# An antibody Fv against a ParB-like nuclease domain-containing protein

Target, a ParB-like nuclease domain-containing protein: MAERKINTEIWLKNPRHSNYPAAADYLDLLLPRSRVQKIVAELKKEKTVLKKAKDILRASQLPLLPPENIHVKENIAKVKSGKKLSPVLLVRSERLIIADGYHRVCSIYYLSEDFDIPCRITDNR

Starting Fv, with each chain numbered sequentially: VH: EVQLQQSGAELVKPGASVKLSCTASGFTFRDSSMHWVKQRPEQGLEWIGRIIPYLGFIKYDPKFQGKATITADTSSNTAYLQLSSLTSEDTAVYYCARNDGLLYWGQGTTLTVSS VL: DIVLTQSQKFMSTSVGDRVSVTCKASQNIDVYLAWYQQKPGQSPKALIYSATDRASGVPDRFTGSGSGTDFTLTISNVQSEDLAEYFCQQNYEAPLTFGGGTKLEIK

A model of the two together, with the target as the first chain:
């Protein structure tokens, strides 16, 4: 069995630079600023790994957004047109926090719940 | 190991259509996109388009819109390139390629359009 | 469309030499550049992907470098079997595009 690689037809190899400030803005609602800064710094250092869309949703306990959601539709349109999606940013806590990429996870789930999503993951500490 | 086997050389008349095939083995068709590339000696390599067979998502270079039709049959692990309204400009070697971070190329199919 | 320019169409060298083939992109493509070798009468063979990563079975004398807009394929200790044309190719966005190629002649 060959090791699975990031499908660069669909995904950037690394998260866009702008995804880290977006993750920080979301995490600021949940955690103190000093911890958010540490978490984001660690995410920038993490290797990108693959996790299935269905597993991310289950671990986060977040609902699957409807296919009519404008951002979900936008992401599916990007895949169709040959534009790439940015890997997602995750934080381990009591539940998995999707710090950036929730719409992208939902979009890929509609394409296939078993599709791999490149992500970076670190601990909440 | 990934292997791509392309259909044999074609000699066709102007105005006709032709359908070239590319059969893959050694991977699941679901996880890969299949690309078609045209090569002429003085024009180099030109990307025609690609299909993501599992999803049915197709993208063409605008230069080939209307000339090329890409399809796939996931049950036979085969991708197809149909070229319509053939002219001498369509004389070329046509490659299929699997994209898995880099392109794995088939052996090529020579198409000659001649009256 | 993203244009890839290989400024040297032809290069001539000798066995044992070190040569560099360059590729310049018309916009920032990060690391989404590959290098292919095409020997006379054969289909292209992958050498480098993601700008620097060597494909399976490719000798260590082939190295890729660069990011953004400027990329280089370096062949050290050139061998007679390296007689080929070398193409860069971007996989940043569709339509995928190729450089015009650099033909390497071995004396």
């Amino acid at each position: 069995m060959a090791e699975r690689k990031i499908n660069t037809e669909i995904w950037l190899k690394n998260p866009r630079h702008s995804n880290y400030p977006a993750a920080a803005d979301y995490l600021d609602l949940l955690l103190p600023r000093s911890r958010v800064q540490k978490i984001v710094a660690e995410l920038k250092k993490e290797k990108t790994v693959l996790k299935k869309a269905k597993d991310i949703l289950r671990a986060s306990q977040l609902p699957l957004l409807p296919p009519e959601n404008i951002h979900v539709k936008e992401n599916i349109a990007k895949v169709k047109s040959g534009k790439k999606l940015s890997p997602v940013l995750l934080v381990r806590s009591e539940r998995l926090i999707i710090a950036d990429g929730y719409h992208r996870v939902c979009s890929i789930y509609y394409l296939s719940e078993d599709f791999d999503i490149p992500c970076r993951i670190t601990d909440n500490r | 190991e990934v292997q791509l086997q392309q259909s044999g050389a074609e000699l066709v008349k102007p105005g006709a259509s032709v359908k070239l095939s590319c059969t893959a083995s050694g991977f699941t068709f679901r996880d890969s996109s299949m690309h078609w590339v045209k090569q002429r000696p003085e024009q180099g390599l030109e990307w025609i388009g690609r299909i993501i067979p599992y999803l049915g998502f197709i993208k063409y270079d605008p230069k080939f819109q209307g000339k090329a039709t890409i399809t796939a049959d996931t049950s036979s692990n085969t991708a197809y390139l149909q070229l319509s309204s053939l002219t001498s400009e369509d004389t070329a070697v046509y490659y299929c390629a699997r994209n898995d971070g880099l392109l794995y190329w088939g052996q090529g199919t020579t198409l000659t359009v001649s009256s | 469309d993203i244009v890839l320019t290989q400024s040297q169409k032809f290069m001539s060298t000798s066995v044992g030499d070190r040569v560099s083939v360059t590729c310049k992109a018309s916009q920032n493509i990060d690391v989404y550049l590959a290098w292919y070798q095409q020997k006379p009468g054969q289909s292209p063979k992958a050498l480098i992907y993601s700008a620097t990563d060597r494909a399976s079975g490719v000798p260590d004398r082939f190295t890729g470098s660069g990011s953004g807009t400027d990329f280089t394929l370096t062949i050290s200790n050139v061998q007679s079997e390296d007689l080929a044309e070398y193409f860069c190719q971007q996989n940043y966005e569709a339509p995928l595009t190729f450089g015009g190629g650099t033909k390497l002649e071995i004396k």

All structures and binding effects here come from a computer model, not from measurement.

## The VL loops and CDR-H2

The first mutant combines VL Y32E with VL Y92N, and its predicted binding is stronger than that of the starting design. In CDR-L1, Y32 lies against target L12 and hydrogen bonds to the backbone of target K13. Glutamate keeps both contacts and adds a salt bridge to target K84. In CDR-L3, N92 only grazes target L12 and K84, much as the tyrosine grazed K84.

Elsewhere, VH N99 gains a hydrogen bond to target T8, VL D30 gains one to target N14, and VL V31 settles against target K13, while VH Y54 leaves target S112. The new charge pair is a plausible source of the gain, but the swaps are not tested separately. Both carry forward, and this mutant becomes the parent.

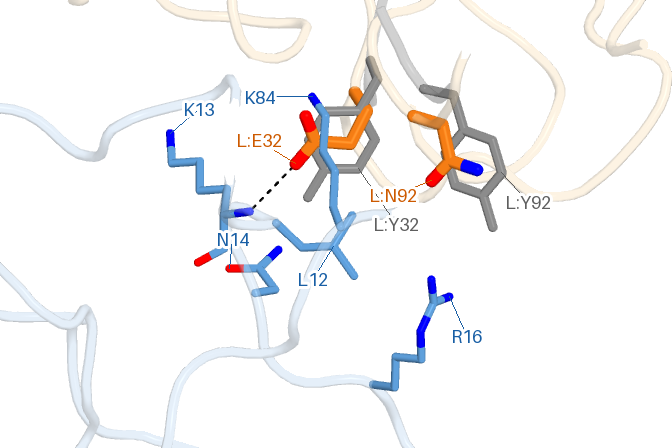
VL Y32E and VL Y92N near target L12, K13, N14 and K84, with old side chains in gray, new ones in orange and target residues in blue. Dashes in these pictures mark polar contacts in a single prediction; a bond that most other predictions lack is treated as absent in the text.

With VH R50E, predicted affinity decreases sharply. This CDR-H2 arginine forms a salt bridge with target E9 and a hydrogen bond to the backbone of target V79. Glutamate can replace neither interaction and would bring a negative charge toward E9. The model finds no reliable way to dock the mutant, so R50 stays.

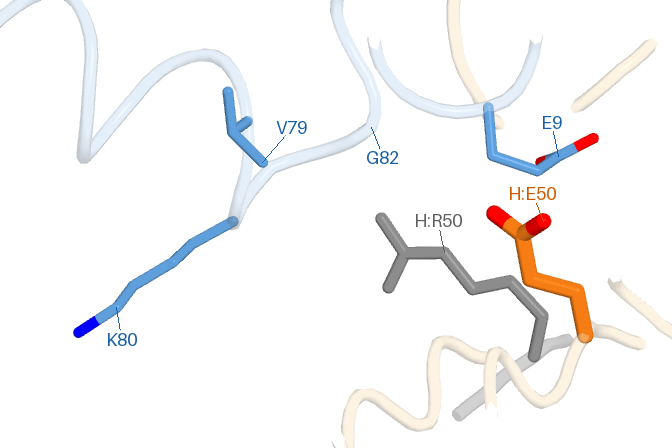
VH R50E with target E9, V79, K80 and G82.

Pairing VL E32S with VL D53M also scores far below the parent. Serine is probably too short for the contacts E32 makes with target L12 and K13, and has no charge for target K84. Methionine in CDR-L2 cannot keep the salt bridge from D53 to target K13. The loss may reflect stripping acids from a lysine-rich surface, but the complex is too uncertain to inspect, and either swap could be responsible.

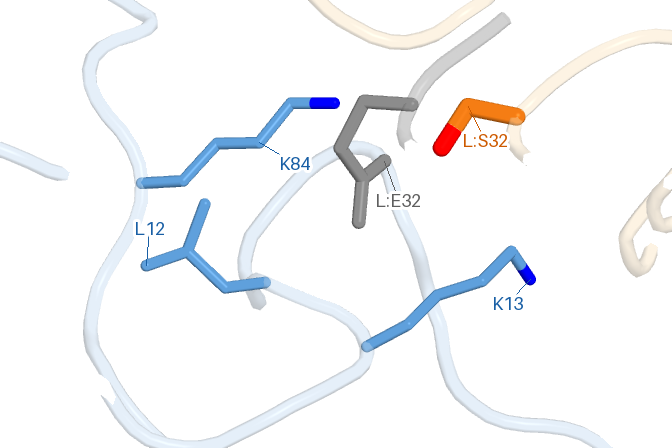
VL E32S with target L12, K13 and K84.

## CDR-H1, CDR-H3 and the VL framework

VH D31W leaves predicted affinity essentially unchanged. In this parent, the CDR-H1 aspartate has no persistent contact with the target. Tryptophan rests against target S112 and F115, its backbone hydrogen bonds to target N7, and VH R50 now presses against target E9. These additions bring no net benefit, for reasons the contacts do not reveal, and D31 is retained.

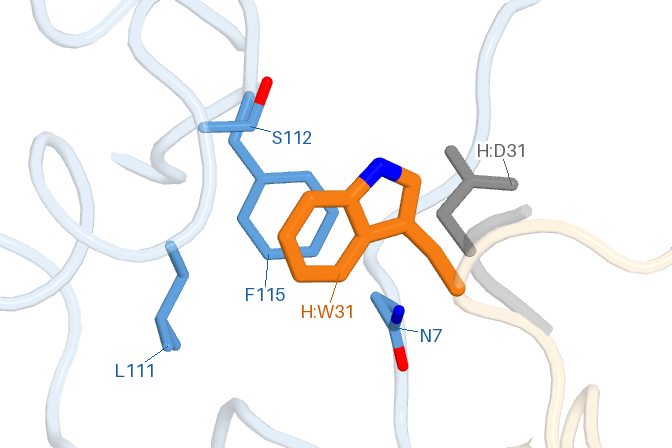
VH D31W with target N7, L111, S112 and F115.

The mutant carrying VH G101D and VL Y49H scores level with the parent. Neither original residue touches the target consistently. D101 in CDR-H3 forms a salt bridge with target K5, as does its neighbor VH D100, while H49 in the framework just brushes target K13. Charge pairs at an exposed edge often earn little more than they cost in lost hydration, though the swaps could also offset each other. Neither is kept.

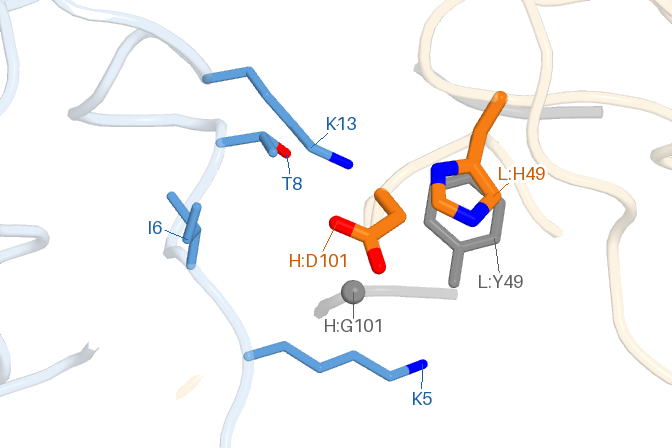
VH G101D and VL Y49H with target K5, I6, T8 and K13.

## CDR-H2 at target E9, with the VL framework and CDR-L3

VH R50I together with VL Y49R is expected to be a much weaker binder. Isoleucine offers no charge for target E9 and no side-chain donor for the target V79 backbone. The new VL arginine replaces a tyrosine with no stable contact and adds positive charge near target lysines. No trustworthy complex emerges, and the effects of the swaps cannot be separated.

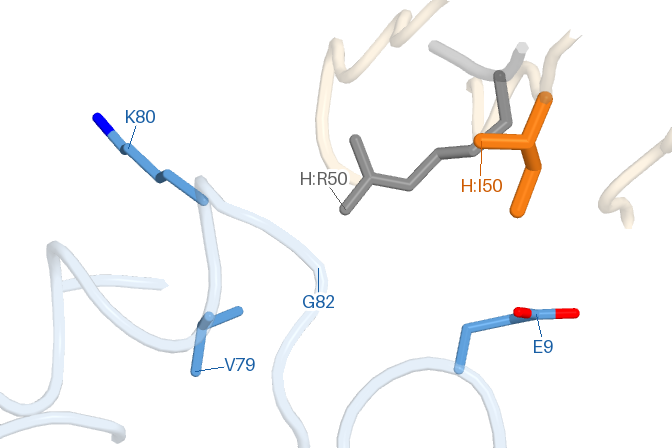
VH R50I with target E9, V79, K80 and G82.

For VH R50M with VL E93R, predicted affinity is again far lower. Methionine has something like arginine's length and flexibility but lacks its charged, hydrogen-bonding tip. E93 in CDR-L3 only skims target G82, and the model cannot place the mutant well enough to show what arginine does there. The VL swap may contribute, but acidic, branched and flexible nonpolar replacements of VH R50 all accompany large losses, which points to a need for arginine's own chemistry. The parent stands.

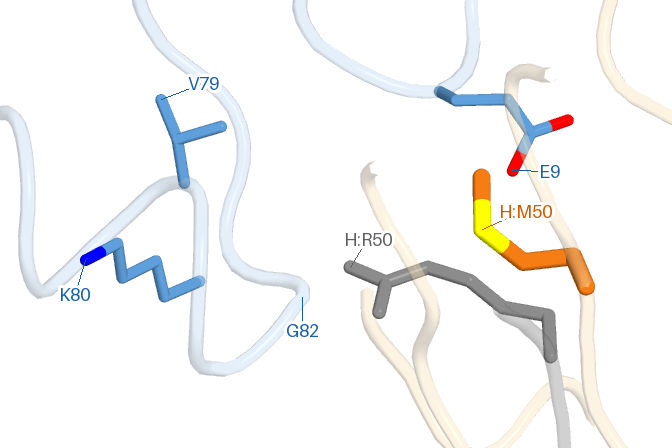
VH R50M with target E9, V79, K80 and G82.

## CDR-L1 and CDR-L3

With VL L33F alone, predicted affinity increases. Neither leucine nor phenylalanine makes a lasting contact with the target, so the contacts do not explain the result. This position usually points into the VL core, and a larger ring might adjust the loop that presents VL E32, but that is conjecture. The mutant becomes the parent.

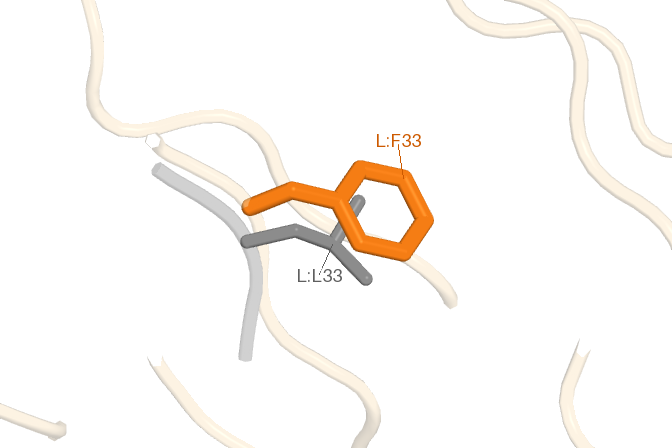
VL L33F, with no target residue close enough to be drawn.

VL N92L scores about the same as this new parent. Asparagine lightly touches target L12 and K84, and leucine does likewise while also brushing target G82. So glancing a contact seems to care little whether the side chain is polar or greasy. The parent keeps N92.

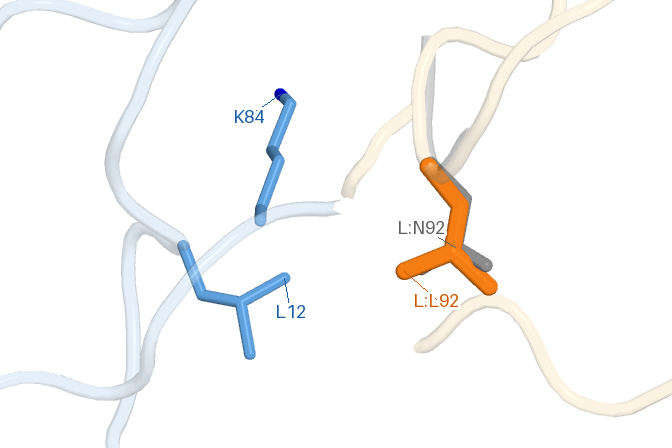
VL N92L with target L12 and K84.

## CDR-H2 and CDR-L2

Predicted binding is much weaker with VH F57E. The CDR-H2 phenylalanine lies on a helical patch formed by target V79, K80 and L111, and without it the model settles on no dependable arrangement. A nearby lysine might seem to invite an acid, but the ring probably uses the aliphatic part of K80, along with the valine and leucine. Glutamate would trade that nonpolar cover for a charge that is costly to bury. F57 stays.

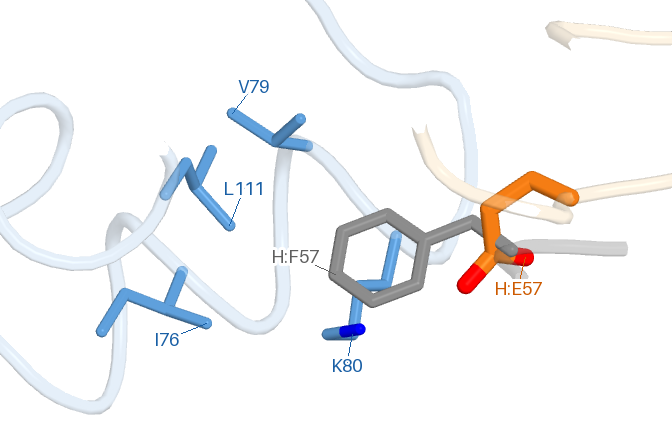
VH F57E with target I76, V79, K80 and L111.

VL D53E makes no appreciable difference to predicted affinity. The longer acid keeps the salt bridge to target K13, whose flexible side chain can presumably accommodate either length. A hydrogen bond from VH R50 to the target K80 backbone, present in the current parent, disappears without evident cost. The swap is not adopted.

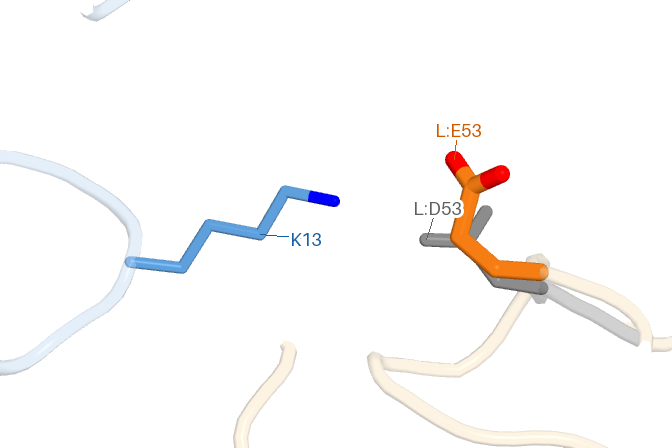
VL D53E with target K13.

## CDR-H1, CDR-H3 and CDR-L3

VH S33D scores far below the parent. The small CDR-H1 serine sits against target E9 and hydrogen bonds to it. Aspartate remains in contact but loses that bond and puts one carboxylate beside another. The bond from VH R50 to the target K80 backbone also goes, but it went harmlessly in the previous mutant, so repulsion and the lost donor at E9 are the likelier causes.

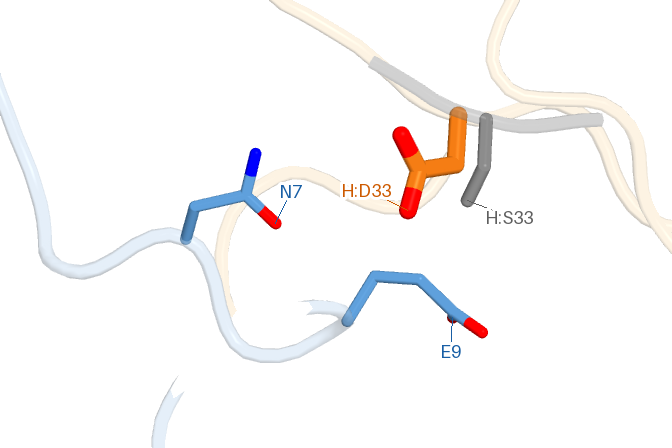
VH S33D with target N7 and E9.

Combining VH S33E with VH N99P lowers predicted affinity steeply too, and leaves the docking unresolved. Glutamate would again confront target E9 with a like charge. In CDR-H3, N99 rests against E9 and hydrogen bonds to both it and target T8, whereas proline has no donor and restricts the backbone. The result fits the aspartate mutant, so it says little about proline by itself. Neither swap is carried forward.

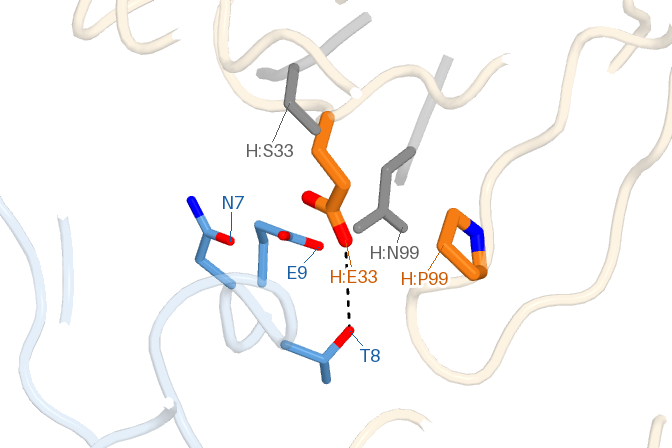
VH S33E and VH N99P with target N7, T8 and E9.

VH S32A with VL N92L is expected to be a stronger binder than the parent. Serine has no regular target contact and alanine only grazes target N7, but its CDR-H1 neighbors now engage. VH F29 lies against target R4, and VH D31 forms a salt bridge with R4 and a hydrogen bond to N7. VL L92 again brushes target L12, G82 and K84. Hydrogen bonds from VH N99 to target E9 and from VL D30 to target N14 are lost.

Since VL N92L alone was neutral on this same parent, the gain probably depends on VH S32A, by itself or in concert with the leucine. Removing the hydroxyl may let CDR-H1 settle toward the target's N-terminal loop. Both swaps enter the parent.

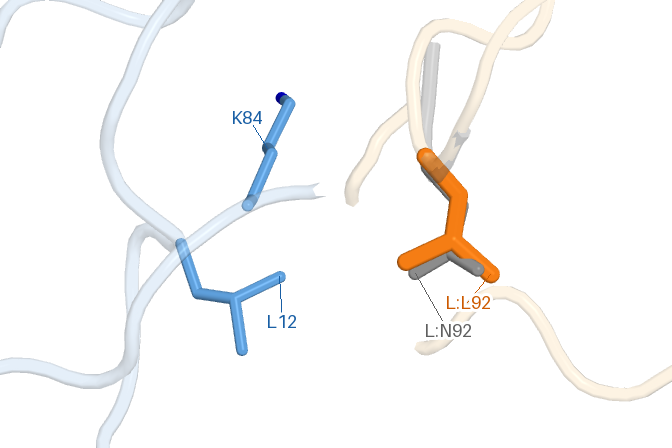
VL N92L with target L12 and K84.

With VL E93H, predicted binding is about as strong as the parent's. Glutamate's faint contact with target G82 gives way to histidine lying against target K83. One peripheral contact seems to be worth about as much as the other, and E93 stays.

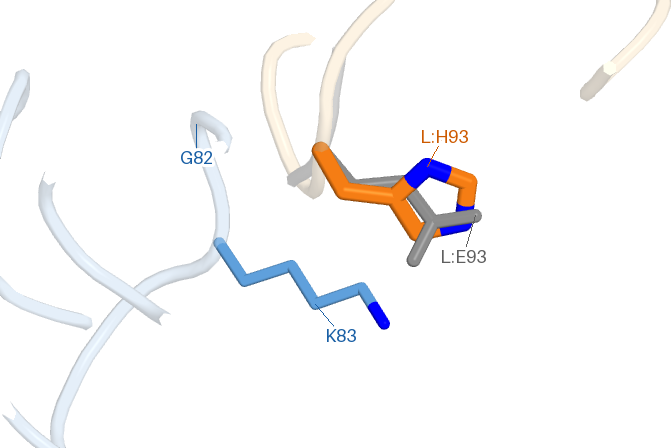
VL E93H with target G82 and K83.

## The whole interface

The best design carries VH S32A and VL Y32E, L33F and Y92L. It scores far above the starting Fv, and its interface is modelled with confidence.

Final sequences: VH: EVQLQQSGAELVKPGASVKLSCTASGFTFRDASMHWVKQRPEQGLEWIGRIIPYLGFIKYDPKFQGKATITADTSSNTAYLQLSSLTSEDTAVYYCARNDGLLYWGQGTTLTVSS VL: DIVLTQSQKFMSTSVGDRVSVTCKASQNIDVEFAWYQQKPGQSPKALIYSATDRASGVPDRFTGSGSGTDFTLTISNVQSEDLAEYFCQQNLEAPLTFGGGTKLEIK

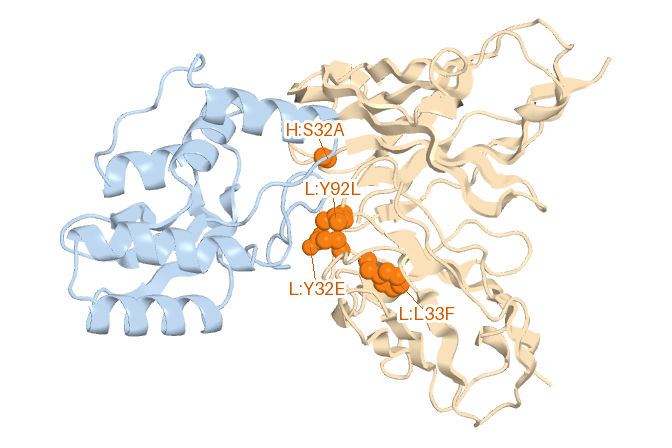
The whole final complex, with the target in pale blue, the binder in pale orange and side chains that differ from the start as orange spheres.

The predictions favor surrounding target E9 with positive charge and hydrogen-bond donors: arginine at VH 50, which also reaches the backbone of target V79 and K80, a small serine at VH 33, and histidine at VH 35. VH N99 bonds to the adjacent target T8. The helical patch of target V79, K80 and L111 suits a large nonpolar side chain such as VH F57, with VH L55 alongside on target L111 and F115.

On the VL side, the favored designs offer acids to the target's lysines: glutamate at VL 32 for K84, and aspartate or glutamate at VL 53 for K13. Phenylalanine at VL 33 and, probably, alanine at VH 32 appear to help indirectly, the latter accompanying contacts from VH F29 and D31 to target R4. VL 92 tolerates asparagine or leucine, and VL 93 glutamate or histidine.

The predictions argue against replacing VH R50, putting an acid at VH 33 or VH 57, or removing the acids at VL 32 and 53 together. They also show no gain from the added rim contacts tried at target K5, K83, S112 and F115.